# Mutating a minibinder against a bacterial AP endonuclease

The binder covered a mostly helical surface of its target, a protein annotated as an AP endonuclease from Eubacteriales. On this surface, leucine, isoleucine, methionine and phenylalanine side chains lay among charged residues, many of them acidic. The binder was a helical protein of 92 residues.

Target sequence: MIINGVELECDVLDVATLKTIQKESERVANIEKEIAPIQDEIEQIEAMCHIIFDFFNHIFGEGTAKKLFGDKVSLALCMDAFESFMKQKAEQEETFQKRAEKYSGNRSQRRKKA

Starting binder: MSEFEDEDYKEFSGLLKVLFKLFDKKFEEKIEEAEKEGGDEEVEEIKEARDELASLFKEMESSPDGERAAIKLFRYLKEYFDDHDFFKFFFS

A model of the two together, with the target as the first chain:
Amino acid sequence: MIINGVELECDVLDVATLKTIQKESERVANIEKEIAPIQDEIEQIEAMCHIIFDFFNHIFGEGTAKKLFGDKVSLALCMDAFESFMKQKAEQEETFQKRAEKYSGNRSQRRKKA
Amino acid sequence: MSEFEDEDYKEFSGLLKVLFKLFDKKFEEKIEEAEKEGGDEEVEEIKEARDELASLFKEMESSPDGERAAIKLFRYLKEYFDDHDFFKFFFS
Repeated sequence: MIINGVELECDVLDVATLKTIQKESERVANIEKEIAPIQDEIEQIEAMCHIIFDFFNHIFGEGTAKKLFGDKVSLALCMDAFESFMKQKAEQEETFQKRAEKYSGNRSQRRKKA
Repeated sequence: MSEFEDEDYKEFSGLLKVLFKLFDKKFEEKIEEAEKEGGDEEVEEIKEARDELASLFKEMESSPDGERAAIKLFRYLKEYFDDHDFFKFFFS
């Protein structure tokens, strides 16, 4: 997949990759718990960026956030990269669901997990 | 294009909840400042921006199309972060 102009390998059908994505996605879904103790607004923004850096580094390997963001701590860049990942992940999952529907003949399960 | 799964939506919702709270708190501070110094026109402009953000966030939480509302809210906030004068308004 290509994120912020960087080519990254992601196979959402690989079990080890899926487990890592699930773990990191849970951390992002609960981001409020990590941000709540921080009182300074600039530090809150920095913390959000670092959580997104960890997301990419843990999924794609150390140094990935450096490739995506350089030395910038920019929430706009982090949100762009995160949105791009989620869209491309959803596209890969949709392809898997279409193959499952073809073999099962069941179209009513579009809302269920792949 | 494909829509996000419910679990993907949770990640966006988490990020956007924190951002909404940050912006809403900052809007209140700027309204108070404008009431003391800026006059009625500036106060109304800030309140309108706050109401628009609150409306988008409410749509995200309550709409059957919450995924699309989350994308709209993200693009709205991204525009604010990319706007040099807006960033100064919120973080200066």

All structures and outcomes described here came from model predictions, and none from experiment. Each step mutated the binder and compared the variant with the parent sequence, the best design up to that point.

## Step 1: M1Q + L22M

Modeling suggested that, upon M1Q + L22M, the binder retained its affinity for the target. Neither residue at binder position 1 made steady contact. In helix 1, L22 had rested against target E41, whereas the flexible methionine reached target I45. One contact apparently substituted for another, and the parent sequence was kept.

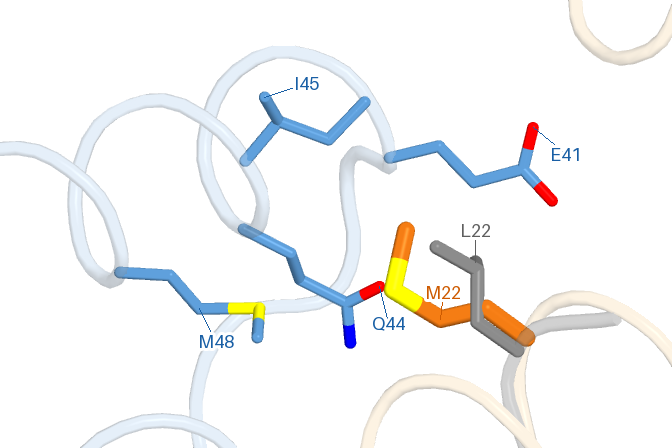
L22M near target E41, Q44, I45 and M48, with the old side chain gray, the new one orange and the target's residues blue. Throughout, dashed lines are the polar contacts of just the one model drawn; only those that persist from model to model count as bonds in the text.

## Step 2: L19I + K21N

Predicted engagement of the target by the L19I + K21N variant persisted essentially unchanged. In helix 1, isoleucine kept L19's contacts with target M48 and M79 and added L75, while asparagine gave up K21's salt bridge to target E32. Either that bridge mattered little or the added packing offset its loss. The parent sequence stayed.

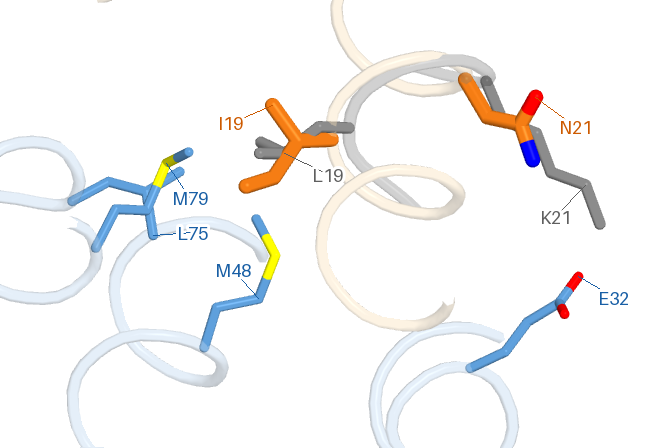
L19I + K21N with target E32, M48, L75 and M79.

## Step 3: V18Y + L22M

As a result of V18Y + L22M, predicted affinity decreased, and the variant was dropped. Binder V18 had nestled among target I31, E32, I35 and M48, but the variant could not be placed reliably on the target. Because L22M had been tolerated in step 1, the likelier cause was a tyrosine too bulky for the valine's space.

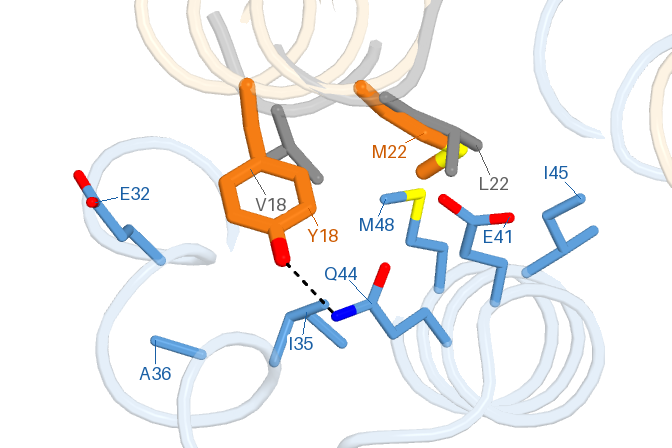
V18Y + L22M with target E32, I35, E41, Q44, I45 and M48.

## Step 4: K10F + F74K

The K10F + F74K variant was predicted to bind less tightly than the parent sequence and was set aside. Binder K10 had only grazed target A29, whereas F74, in helix 3, had lain against target M79 and E83. No dependable model of the complex emerged. Replacing a ring with a charge beside methionine plausibly cost packing, though K10F may have contributed.

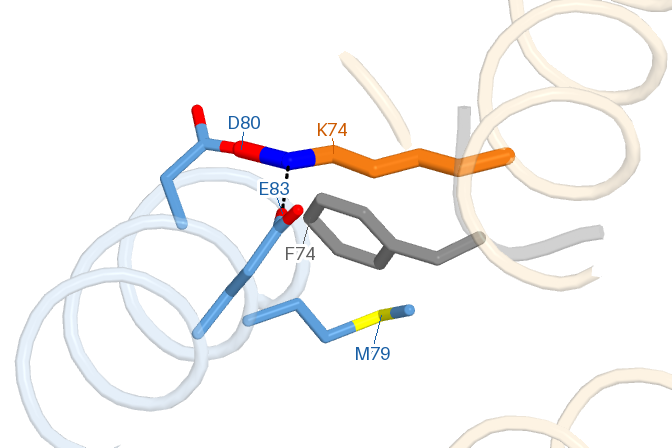
F74K with target M79, D80 and E83.

## Step 5: E5N + L15M

E5N + L15M was expected to raise affinity, and the variant became the parent sequence. In helix 1, L15 had touched target V28 and F82. Methionine kept both and extended to I31 and M48, suggesting that a longer, pliable side chain filled this nonpolar patch better.

In the binder's opening loop, N5 brushed target E93, where E5 had made no steady contact. Binder K25 also gained a salt bridge to target E41. The two mutations were not tested separately.

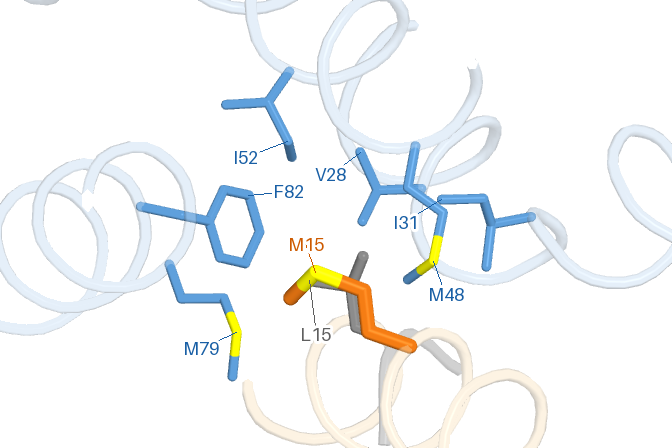
L15M with target V28, I31, M48, I52, M79 and F82.

## Step 6: K26E + R75K

For K26E + R75K, predicted affinity was compromised, so neither mutation was kept. In the parent sequence, K26 lay against target E41 and R75 formed a salt bridge with target E83. The variant's placement was uncertain. A glutamate could have repelled E41, and lysine, though still positive, lacks arginine's broad hydrogen-bonding head.

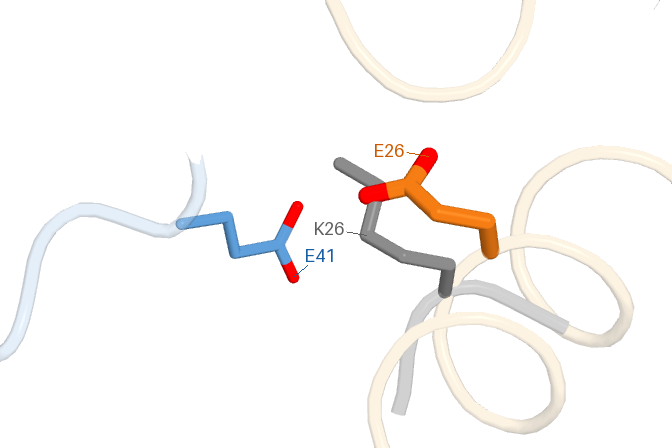
K26E beside target E41.

## Step 7: K17Q + K26Q

Modeling suggested that, upon K17Q + K26Q, the binder lost affinity. Position 17 skimmed target E32 both before and after, while Q26 kept only a trace of K26's contact with target E41. Binder L22 gained contact with target Q44, but removing positive charges near acidic residues may have outweighed this. The parent sequence remained.

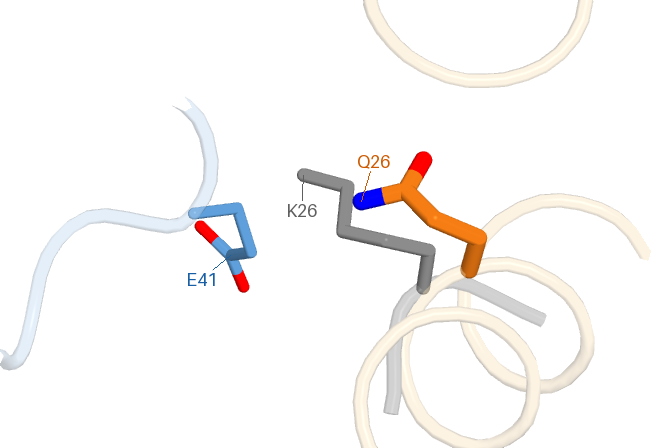
K26Q beside target E41.

## Step 8: F74R + R75Q

Modeled engagement of the target by the F74R + R75Q variant waned, and it was discarded. The mutations removed the ring that met target M79 and E83 along with the arginine that paired with E83, and no binding arrangement was predicted with confidence. Shifting the positive charge one position along helix 3 apparently could not replace these interactions.

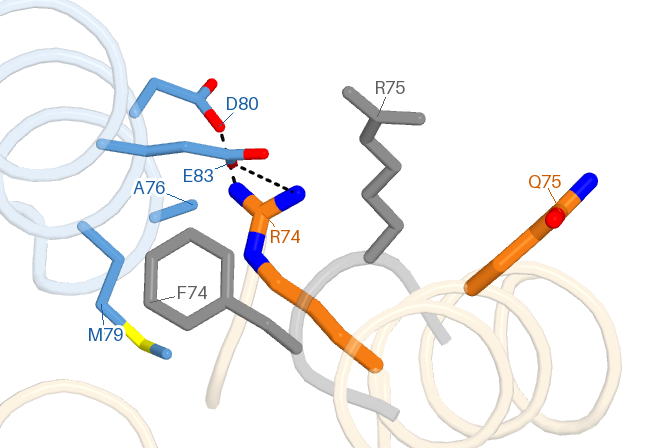
F74R + R75Q with target A76, M79, D80 and E83.

## Step 9: L22I + F81V

As a result of L22I + F81V, predicted affinity increased, and both mutations were carried forward. Isoleucine kept L22's contact with target E41 and added Q44. In helix 3, F81 had touched target I45, L75 and A76, whereas the smaller valine exchanged I45 for M79.

Compact, branched side chains may have let the helices sit together better, although binder M15 lost contact with target I31. Either mutation could have supplied the gain.

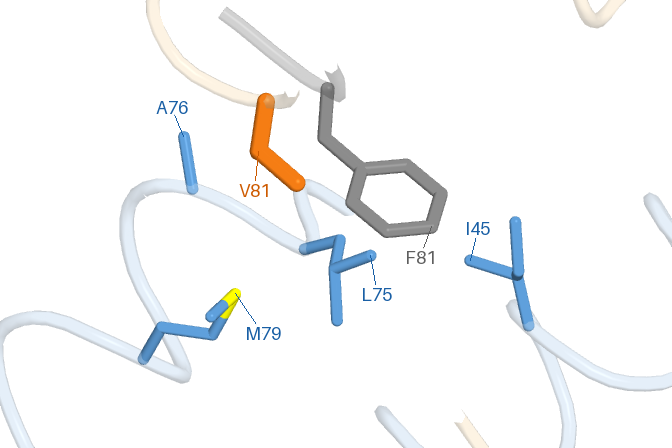
F81V with target I45, L75, A76 and M79.

## Step 10: V18F + E67T

The V18F + E67T variant was predicted to bind far less tightly than the parent sequence and was rejected. Its position on the target was unresolved. Binder E67, in helix 3, had made no steady contact, so suspicion fell on V18F. As in step 3, an aromatic ring probably overfilled the space among target I31, E32, I35 and M48.

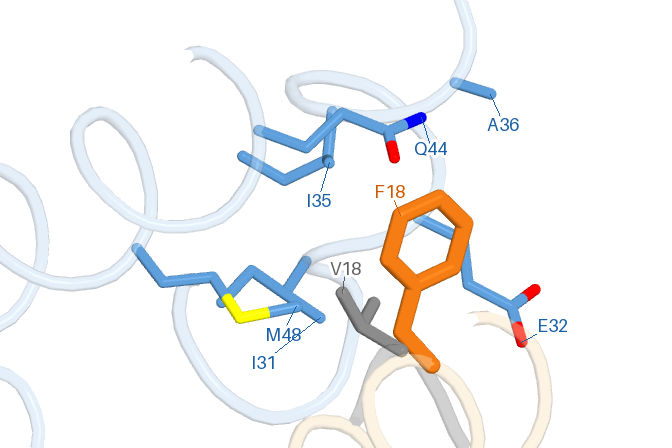
V18F with target I31, E32, I35, A36, Q44 and M48.

## Step 11: I22L + R75L

I22L + R75L was expected to lower affinity sharply, leaving the parent sequence in place. Returning to leucine at position 22 lost the contact with target Q44. Leucine at position 75 could not reproduce arginine's salt bridge and scarcely reached target E83.

Binder K78 paired with E83 instead but left target A76, and binder K26 no longer nestled against target E41. The substitute bridge seemingly did not make up for these combined losses.

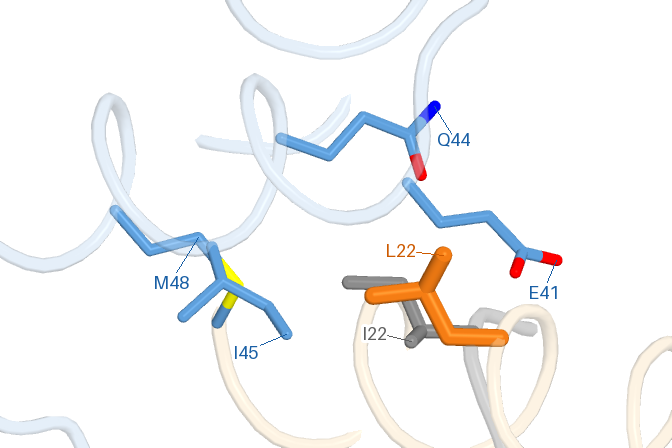
I22L with target E41, Q44, I45 and M48.

## Step 12: L19F + D82E

Predicted affinity for L19F + D82E fell, and the pair was not adopted. Binder L19 had touched target M48, L75 and M79, but phenylalanine kept only L75, suggesting that a rigid ring fitted worse than leucine or isoleucine.

In helix 3, D82 had grazed target A76, whereas the longer glutamate put its charge near target D80. Binder K26 also lost its salt bridge to target E41.

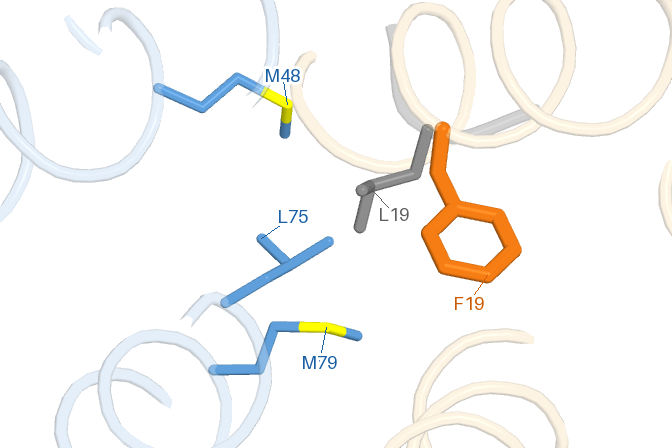
L19F with target M48, L75 and M79.

## Step 13: F4L + F91L

Modeling suggested that, upon F4L + F91L, the binder gained affinity, making this the new parent sequence. Loop position 4 made no steady contact with either side chain. In helix 4, F91 had touched target I42 and I45, and leucine kept only I45. Binder F87 gained contact with target L75 as binder L19 lost it. These exchanges did not clearly explain the improvement.

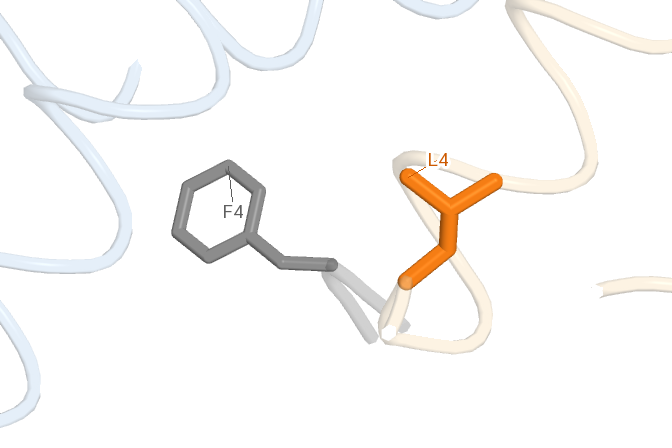
F4L, with the old binder laid onto the new pose and no target residue close enough to be drawn.

## Step 14: G14V + D82T

Predicted engagement of the target by the G14V + D82T variant waned markedly, and it was dropped. Like the glycine before it, V14 only brushed target V28, A29 and I31. Threonine removed a negative charge near target D80 and made no steady contact.

Along helix 1, E11 and F12 lost target M86 and L19 lost target M48, while F12 and M15 gained target M79. Adding a side chain at position 14 may have nudged the helix out of place.

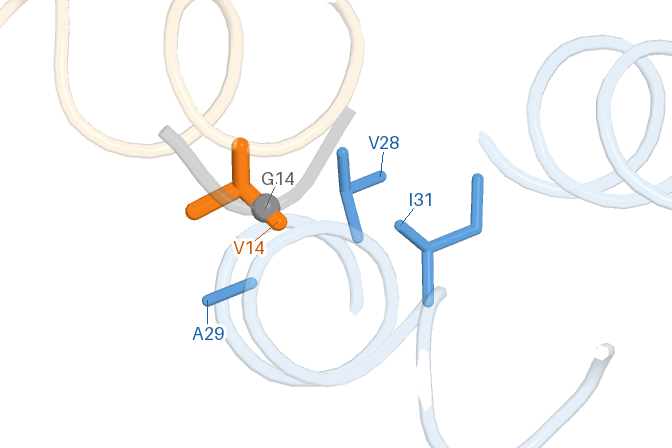
G14V with target V28, A29 and I31.

## Step 15: L4F + K21R

With L4F + K21R, predicted affinity held, and the parent sequence was retained. The restored phenylalanine reached target M86 and K87, where leucine had made no steady contact, and arginine preserved K21's salt bridge to target E32. The added loop contacts brought no evident benefit, hinting that F91L had mattered more than F4L in step 13.

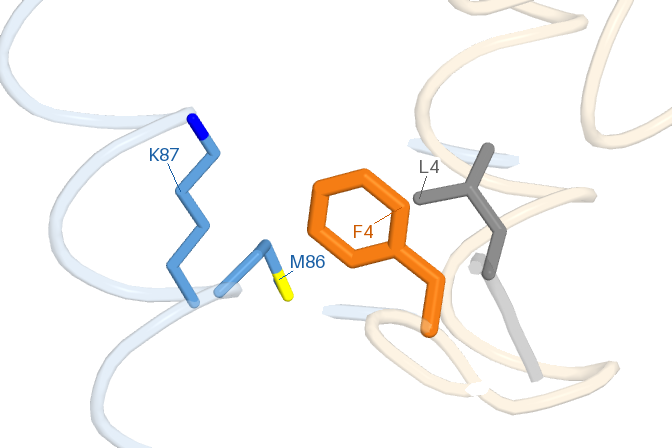
L4F with target M86 and K87.

## Step 16: D8Q + F74W

The D8Q + F74W variant was predicted to bind more tightly and replaced the parent sequence. In helix 1, D8 had touched target M86 and formed a salt bridge with target K89. Glutamine instead made a hydrogen bond to the M86 backbone.

Tryptophan preserved F74's packing against target M79 and E83 and added a hydrogen bond to E83. Its large ring carries an NH donor, a good match for a methionine beside a carboxylate, although either new bond could have driven the gain.

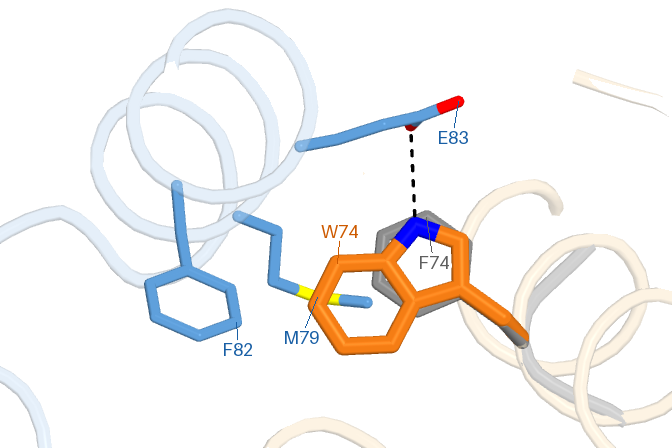
F74W with target M79, F82 and E83.

## Step 17: E11I + K26L

E11I + K26L was expected to lower affinity substantially, and the variant was discarded. Binder E11 had hydrogen-bonded to target S25 while touching F82 and M86. Isoleucine gained V28 and A29 but lost M86 and the hydrogen bond.

Leucine at position 26 gave up both the packing and the salt bridge with target E41, and binder F12 and W74 also lost contacts. Extra nonpolar surface apparently could not replace well-placed polar groups.

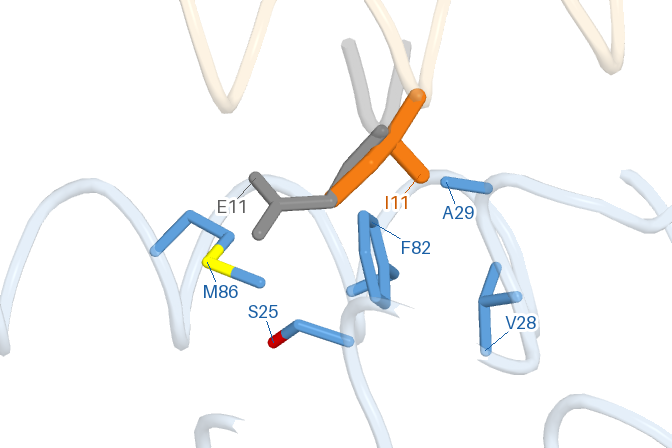
E11I with target S25, V28, A29, F82 and M86.

## What the target wants from a binder

The best design came from step 16 and carried F4L + E5N + D8Q + L15M + L22I + F74W + F81V + F91L. It was predicted to bind far better than the starting binder, and its interface was modeled with confidence.

Final binder: MSELNDEQYKEFSGMLKVLFKIFDKKFEEKIEEAEKEGGDEEVEEIKEARDELASLFKEMESSPDGERAAIKLWRYLKEYVDDHDFFKFFLS

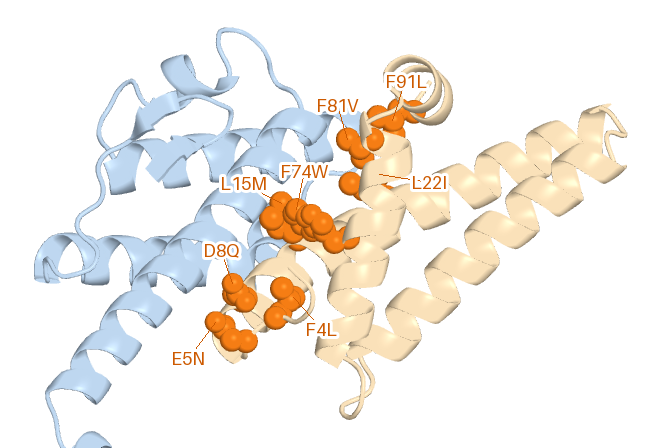
The final complex, with the target pale blue, the binder pale orange and the side chains that differ from the start as orange spheres.

Because mutations came in pairs, the preferences at single positions remain inferences. The predictions favored a closely fitted nonpolar center. Binder F12 and the flexible M15 covered target F82, small V18 sat by target I31 and I35, and aliphatic L19 met target M48 and M79. Binder V81, F87 and L91 covered the patch around target L75 and I45, with branched I22 against target E41 and Q44.

Around that center, the predictions favored positive charges facing the target's acids: binder K25 and K26 at E41, K78 at D80, and R75 at E83. They also favored hydrogen bonds from binder Q8 to the target M86 backbone, from E11 to target S25, and from aromatic W74 to target E83. Binder positions 1, 4 and 21 appeared more forgiving.

The changes to avoid, by these predictions, were rings at binder positions 18 and 19, valine in place of G14, a positive charge in place of the ring at 74, and the loss of E11, K26 or R75.